The target is a rhodanese-related sulfurtransferase from an unclassified Bradyrhizobium.

Target sequence: MPPVRSMTGRGPPTDEMPMRDQCEPLKALQEWYASQCDGRWEHHHGIKIGTLDNPGWTLQVDLSATGLAERPFREVKVQGDDDGDWCHCRVRGKIFEAFCGPGHLGDVISIFLAWAIAAAREVQH

Starting nanobody, numbered sequentially along the chain: EVQLVESGGGVVQPGRSLRLSCAASGFIFSAYVMHWVRQAPGKGLEWIGNIWIFGSTDYNPSLKSLVTISRDDSTNTLYLQMNSLRAEDTAIYYCAREEDLASPDEGDNDYWGKGTLVTVSS

The predicted pose of the binder on its target:
Amino acid sequence: MPPVRSMTGRGPPTDEMPMRDQCEPLKALQEWYASQCDGRWEHHHGIKIGTLDNPGWTLQVDLSATGLAERPFREVKVQGDDDGDWCHCRVRGKIFEAFCGPGHLGDVISIFLAWAIAAAREVQH
Amino acid sequence: EVQLVESGGGVVQPGRSLRLSCAASGFIFSAYVMHWVRQAPGKGLEWIGNIWIFGSTDYNPSLKSLVTISRDDSTNTLYLQMNSLRAEDTAIYYCAREEDLASPDEGDNDYWGKGTLVTVSS
């Protein structure tokens, strides 16, 4: 029997306008951060990036008082072919938390931004 | 605006191979699970497989030996390699993007390409 995946989405749509792919992960994260700065948020909240001795990276984004604070997030736990090709992303207590192998900080930034940008597109409806 | 544009279809003889491409724009391609789906004439949609971030793939068991899905995140391109093509592989082939991580259900697609026709004929 075929796998259950993906047969329930929207049918093939006709989209007319191309959009540019402008996503450099760090630059896009900087832009998101700047968009949250209102003179108050950045004094109590923010973004933390650190390292793991596994090795790897951590990313924490405080979602409190942002438009993302109540947005659901389906936990991501991925292991690729190599031991360093992994990530784990989740939302706990209004914090977006990501953990990843040494080459994947940009990837977890991109996961956060894809989720955050999708929220903005939904509001435009 | 999200766009997915498939290419590489055409008429091909049985037993031959064909590689389809899907050019993506308007979203962070590397952060999405992507799917290939096909529709043979007069039939429903048939799931071919998906590819996750970091390249992990799942396939429809009936097609697993005949297809390979890959992605190139630096060019925002999804690929489907098909080998040993048969007349029953004649179909419109679509790439699709899985819904973002606010969705509670895996495998729901929110954007589809227009499709590319593959005809396997002697």

All structures and outcomes here are computed predictions, and none has been checked by experiment.

## Tyr32Val

Changing the binder's CDR1 with Tyr32Val gives a large predicted loss. Tyr32 rests against Ala114 on a target helix, and with valine there the nanobody cannot be placed reliably. A short, branched side chain may fail to reach the helix, though there are no dependable new contacts to check that against. The starting design stays the baseline.

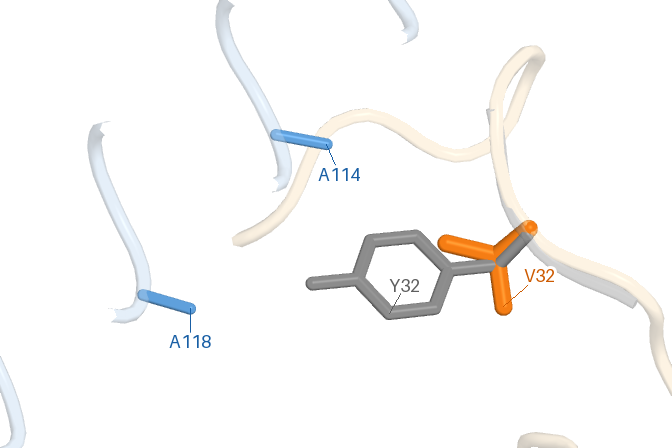
Tyr32Val laid onto the baseline pose, with the old side chain in gray, the new one in orange, and target Ala114 and Ala118 in blue. Only one of the repeated predictions is pictured each time, with dashes for its possible hydrogen bonds; a bond that most other predictions lack is treated as absent in the text.

## Phe27Met and Asn109Leu

This variant combines Phe27Met in CDR1 with Asn109Leu in CDR3, and it ranks better. Neither side chain at position 27 makes a consistent target contact, and Leu109 only grazes target Arg5, where asparagine had no steady partner. The pose shifts, but the contacts don't explain the gain or say which change matters. Both go into the baseline.

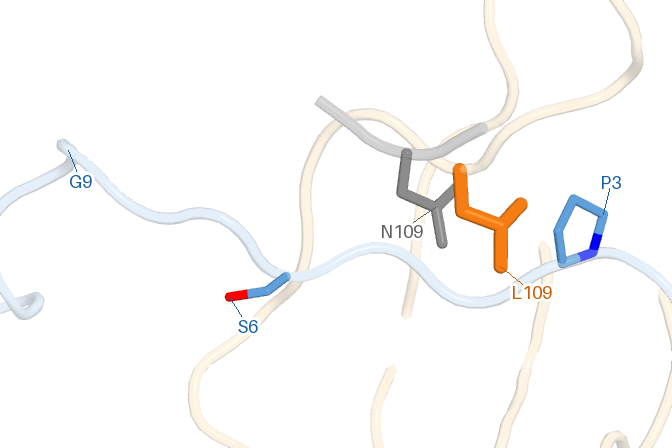
Asn109Leu, shown with target Pro3, Ser6 and Gly9.

## Ser30Arg and Trp52Asn

With Ser30Arg in CDR1 and Trp52Asn in CDR2, predicted affinity is higher. Ser30 scarcely reaches target Asp107 and Ser110, whereas the long, positive arginine lies against both and forms a salt bridge with Asp107. Trp52 packs against target Val78, while the smaller asparagine only brushes Val78 and Gln79.

As the binder repositions, its Ile28, Asp100 and Leu101 pick up target Ala114, Arg71 and Phe73, respectively, while its Ile53 and Ala102 give up contacts. The bridge to Asp107 is a plausible source of the gain, but this variant doesn't separate the two changes. Both are carried forward.

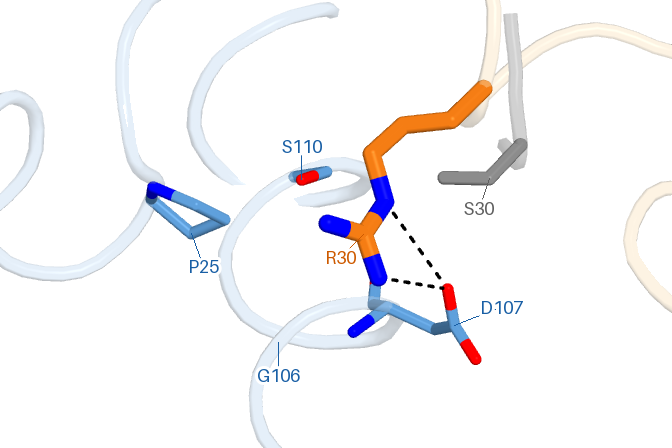
Ser30Arg, shown with target Pro25, Gly106, Asp107 and Ser110.

## Leu101Phe

Leu101Phe, in CDR3, is predicted to be advantageous. Leucine touches target Phe73, Arg74 and Val76. Phenylalanine keeps Phe73 and Val76 and extends to Ile111, Ala114 and Trp115 on the target helix, while the backbone-to-backbone hydrogen bond with Arg74 survives. The larger aromatic ring probably fills this hydrophobic pocket more completely.

In the adjusted pose, binder Asn52 meets target Val78 and hydrogen bonds to the Gln79 backbone, and binder Glu99 gains a backbone hydrogen bond to Arg74. This variant becomes the baseline.

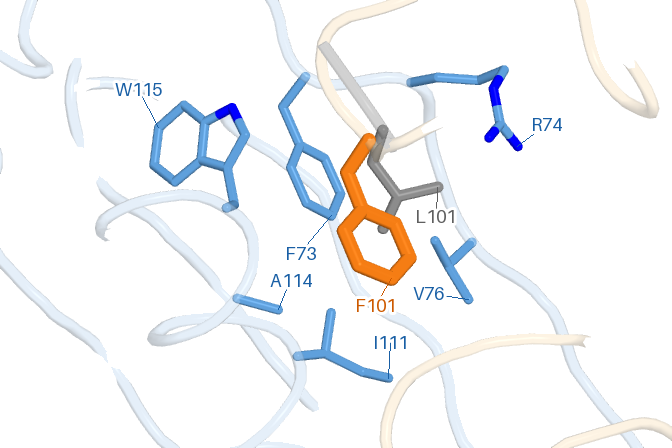
Leu101Phe among target Phe73, Arg74, Val76, Ile111, Ala114 and Trp115.

## Arg30Gly and Glu106Lys

Pairing Arg30Gly in CDR1 with Glu106Lys in CDR3 ranks far worse. Glycine has no side chain to bridge to target Asp107 or lean on Ser110, and binder Glu99 also loses its hydrogen bond. Lys106 still touches target Arg74, as glutamate does, but puts one positive charge beside another. Either change could contribute, and neither is kept.

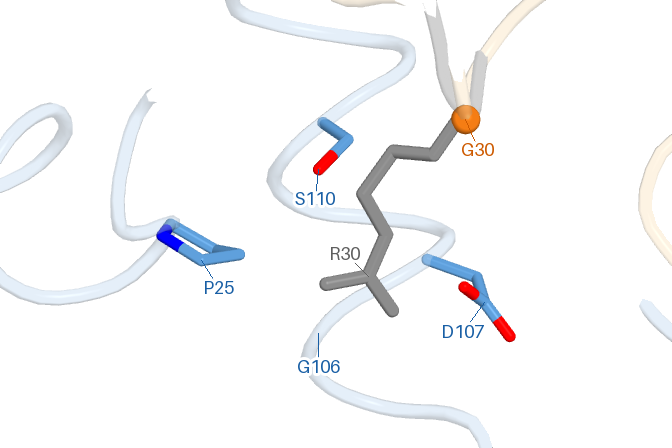
Arg30Gly, shown with target Pro25, Gly106, Asp107 and Ser110.

## Asp100Thr and Ser103Met

The CDR3 changes Asp100Thr and Ser103Met together lower predicted affinity. Neutral threonine retains the backbone hydrogen bond to target Arg74 but loses the salt bridge with Arg71. Met103 trades serine's backbone hydrogen bond to Arg74 for packing against target Pro72 and Arg74. Binder Ala102 also leaves Arg71, while Ile53 gains target Val78. The added packing apparently doesn't repay the lost polar interactions, so the baseline stands.

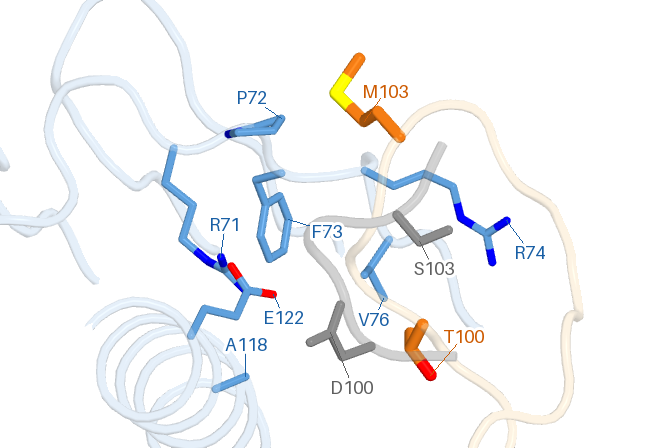
Asp100Thr and Ser103Met, with target residues including Arg71, Pro72 and Arg74.

## Arg30Gln and Ser56Pro

Arg30Gln in CDR1 plus Ser56Pro in CDR2 is predicted to be severely damaging. In the baseline, Arg30 pairs with target Asp107 and Ser56 hydrogen bonds to target Asp81. The variant has no trustworthy pose, so any explanation rests on chemistry: glutamine lacks the positive charge, and proline removes the hydroxyl and restricts the backbone. Both changes are dropped.

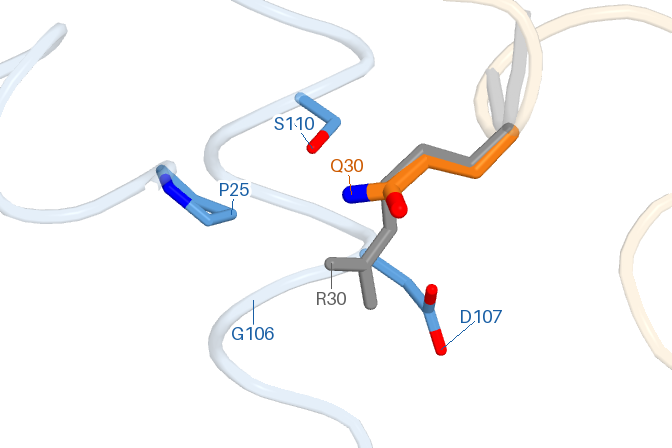
Arg30Gln laid onto the baseline pose, with target Pro25, Gly106, Asp107 and Ser110.

## Arg30Ser and Phe54Trp

Combining Arg30Ser with the CDR2 change Phe54Trp brings a large predicted loss. Phe54 normally sits among target Val78, Gly80, Asp85, Trp86, Cys87 and His104. Tryptophan may be too bulky for that site, and serine cannot replace the salt bridge to target Asp107. With the variant's placement uncertain, both ideas remain inferences. The baseline is unchanged.

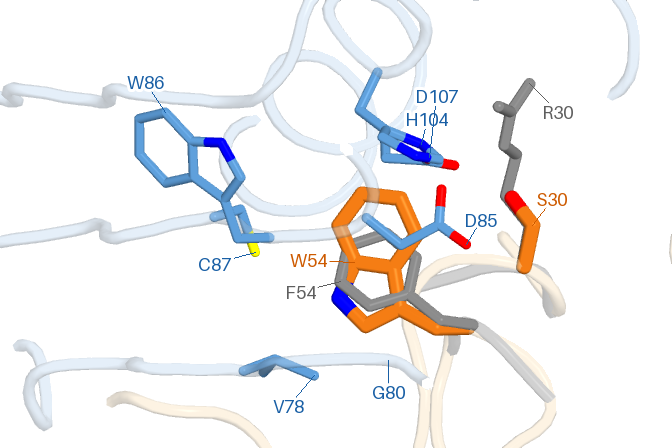
Phe54Trp and Arg30Ser laid onto the baseline pose, with target residues including Val78, Trp86, His104 and Asp107.

## Tyr32Asn and Glu106Asp

The variant carrying Tyr32Asn in CDR1 and Glu106Asp in CDR3 ranks worse and is set aside. Asp106 preserves both the negative charge and the contact with target Arg74, but Asn32 loses tyrosine's contact with target Ala114. Binder Phe101 also slips off Ala114, and the hydrogen bonds from Asn52 and Glu99 disappear. Taken with Tyr32Val, this suggests that the tyrosine ring helps seat the binder on the helix, although Glu106Asp may share the cost.

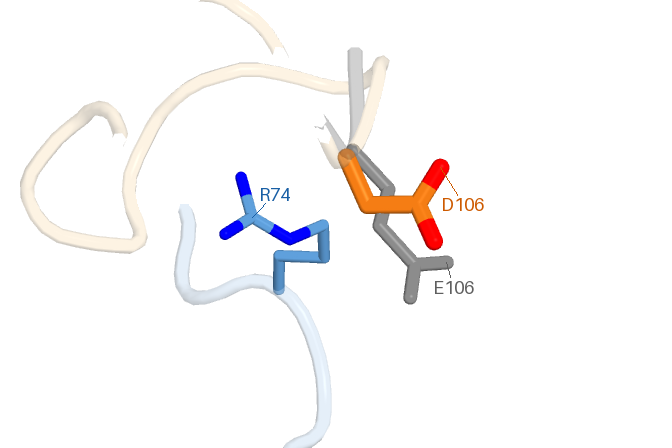
Glu106Asp beside target Arg74.

## Arg30Ala

With Arg30Ala alone, predicted affinity is far lower. A methyl group cannot form the salt bridge with target Asp107 and offers much less surface to Ser110, and no reliable pose emerges. This variant isolates position 30, showing that the baseline depends heavily on its arginine, probably for both charge and reach. Arg30 stays.

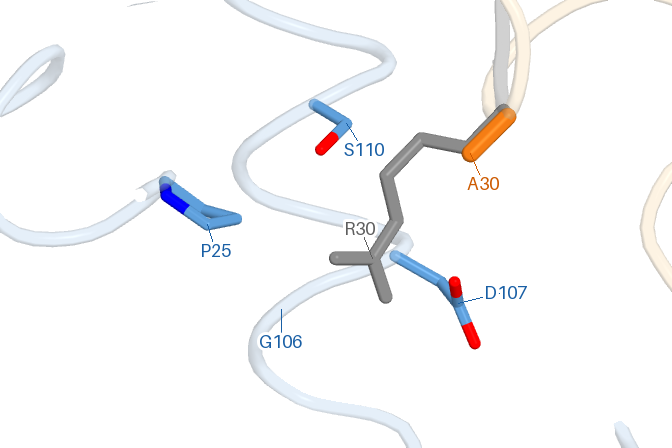
Arg30Ala laid onto the baseline pose, with target Pro25, Gly106, Asp107 and Ser110.

## Phe101Trp

Phe101Trp in CDR3 is predicted to be tolerated, ranking about level with the baseline. Like phenylalanine, tryptophan contacts target Phe73, Val76, Ile111, Ala114 and Trp115 and holds the backbone hydrogen bond with Arg74. The pose moves, however, and binder Asn52 and Glu99 lose their hydrogen bonds. The pocket seems to accept a larger ring without net benefit, so Phe101 is retained.

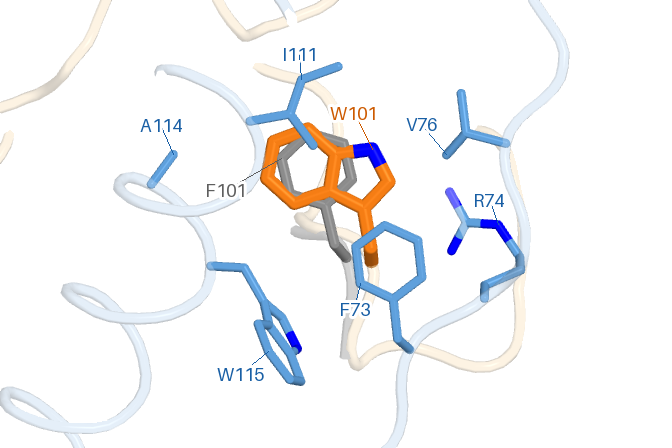
Phe101Trp among target Phe73, Arg74, Val76, Ile111, Ala114 and Trp115.

## Arg30Glu and Phe54Tyr

Arg30Glu in CDR1 with Phe54Tyr in CDR2 ranks far worse. The nanobody finds no convincing position on the target. Glutamate would replace the attraction to target Asp107 with repulsion, and tyrosine would add a hydroxyl to the site around target Trp86 and His104. Given Arg30Ala, losing the arginine could be enough, so this says little about tyrosine. Neither change is kept.

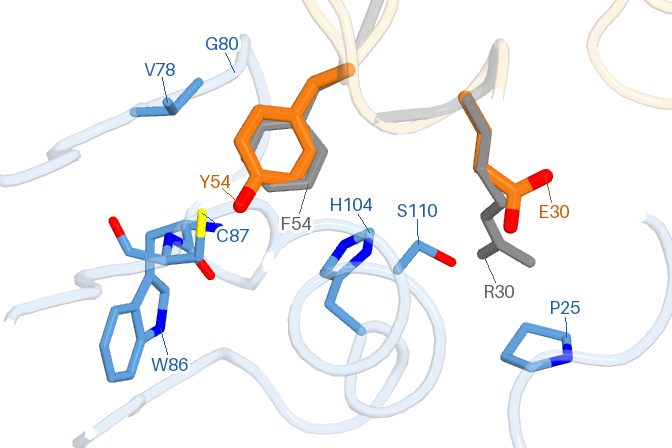
Phe54Tyr and Arg30Glu laid onto the baseline pose, with target residues including Val78, Trp86, His104 and Ser110.

## Asn52Thr and Phe101Leu

For Asn52Thr in CDR2 and Phe101Leu in CDR3, the predicted loss is large. Threonine gives up asparagine's contact with target Val78 and its hydrogen bond to the Gln79 backbone. Leucine stays by target Phe73, Arg74 and Val76 but no longer reaches Ile111, Ala114 or Trp115, mirroring Leu101Phe.

Binder Glu98 gains a salt bridge with Arg74 and Asp100 touches target Ala118, but Ser56 and Glu99 lose their hydrogen bonds. Both loops appear less well seated, and the baseline holds.

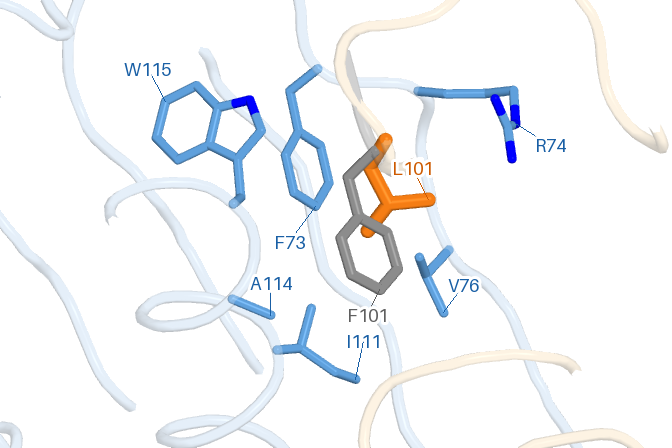
Phe101Leu among target Phe73, Arg74, Val76, Ile111, Ala114 and Trp115.

## Phe54Tyr and Phe101Val

When Phe54Tyr accompanies Phe101Val, predicted affinity is much lower. Tyr54 keeps most of phenylalanine's neighbors, exchanges target Gly80 for Asp107 and adds a hydrogen bond to the Trp86 backbone. Val101 loses target Ile111 and Ala114, and the hydrogen bonds from binder Asn52, Ser56 and Glu99 go too. An underfilled pocket would fit the other results at position 101, but tyrosine's own effect is unresolved. The pair is discarded.

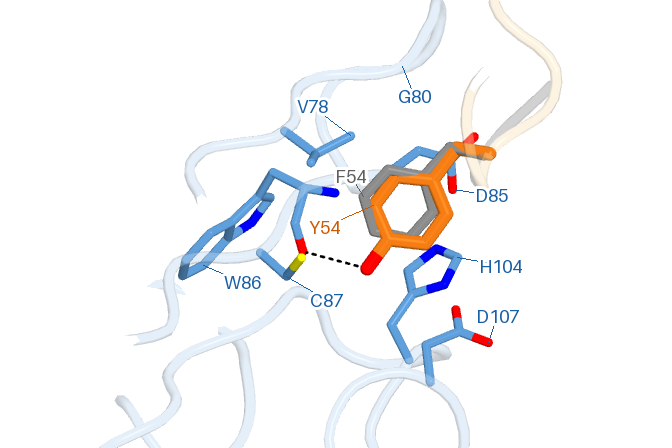
Phe54Tyr with the baseline laid onto the new pose, among target residues including Gly80, Trp86, His104 and Asp107.

## Ala102Gly

Ala102Gly in CDR3 is predicted to be strongly damaging. Alanine rests on target Arg71, while glycine only skims Arg71, Pro72, Phe73 and Trp115. The binder shifts, so that Asn52 loses target Val78 and Gln79 and Phe54 loses Gly80. New contacts from binder Arg30 to target Gly106, and from framework Trp47 to target Met1 and Pro2, don't compensate. Glycine may loosen the loop as well as removing a methyl group. Ala102 stays.

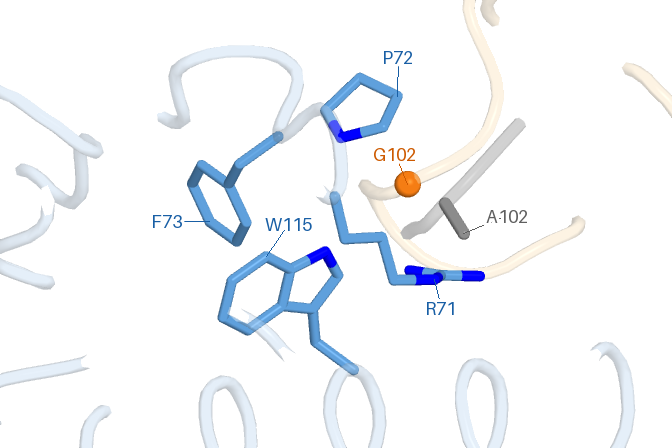
Ala102Gly with the baseline laid onto the new pose, beside target Arg71, Pro72, Phe73 and Trp115.

## Pro104Gln and Glu106Gln

Pro104Gln and Glu106Gln, both in CDR3, leave predicted affinity essentially unchanged. Pro104 makes only glancing contact with target Arg74, and Gln104 is similarly peripheral by Pro72 and Arg74. Gln106 lies against Arg74 just as glutamate does, which suggests that a negative charge isn't essential here. The baseline is retained.

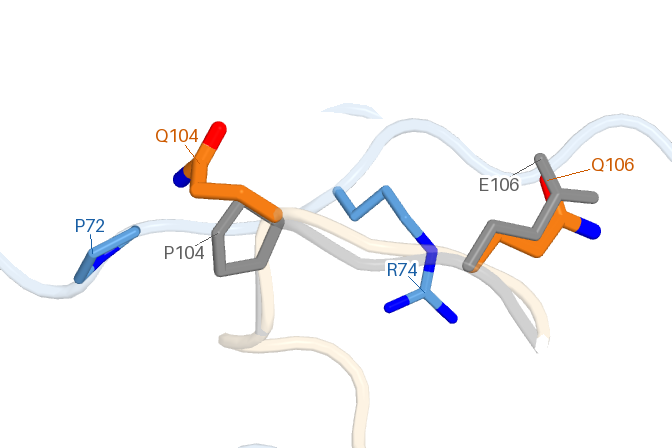
Pro104Gln and Glu106Gln beside target Pro72 and Arg74.

## What the predictions favor

The best design overall carries Phe27Met, Ser30Arg, Trp52Asn, Leu101Phe and Asn109Leu. It ranks far better than the start and has a confidently predicted interface.

Final sequence: EVQLVESGGGVVQPGRSLRLSCAASGMIFRAYVMHWVRQAPGKGLEWIGNINIFGSTDYNPSLKSLVTISRDDSTNTLYLQMNSLRAEDTAIYYCAREEDFASPDEGDLDYWGKGTLVTVSS

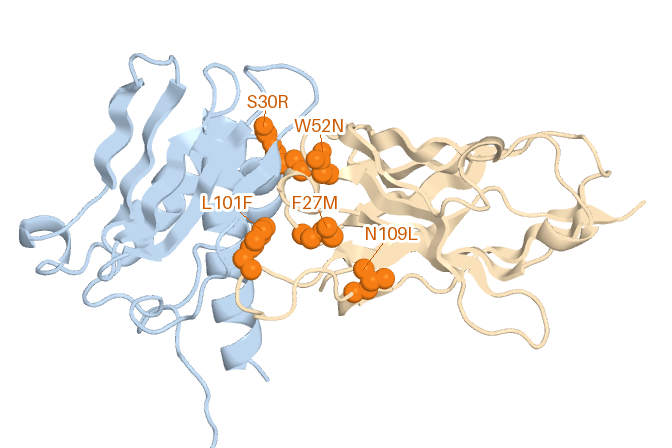
The whole final complex, with the target in pale blue, the binder in pale orange and side chains that differ from the start as orange spheres.

The predictions most clearly favor arginine at binder position 30, facing target Asp107, and a large aromatic at 101, spanning the pocket from target Phe73 and Val76 to Ile111, Ala114 and Trp115. Phenylalanine and tryptophan serve about equally there. They also favor binder Tyr32 against target Ala114 and binder Ala102 against target Arg71.

Paired changes give less certain support for keeping binder Asp100 to bridge to target Arg71, Phe54 to pack near target Trp86, and the small polar Asn52 and Ser56 to hydrogen bond with target Gln79 and Asp81. Binder positions 104 and 106 look more permissive, at least toward glutamine, while the benefit of the Met27 and Leu109 pair remains unexplained.

On these predictions, avoid removing or reversing the charge at position 30, shrinking the aromatics at 32 and 101, or putting glycine at 102.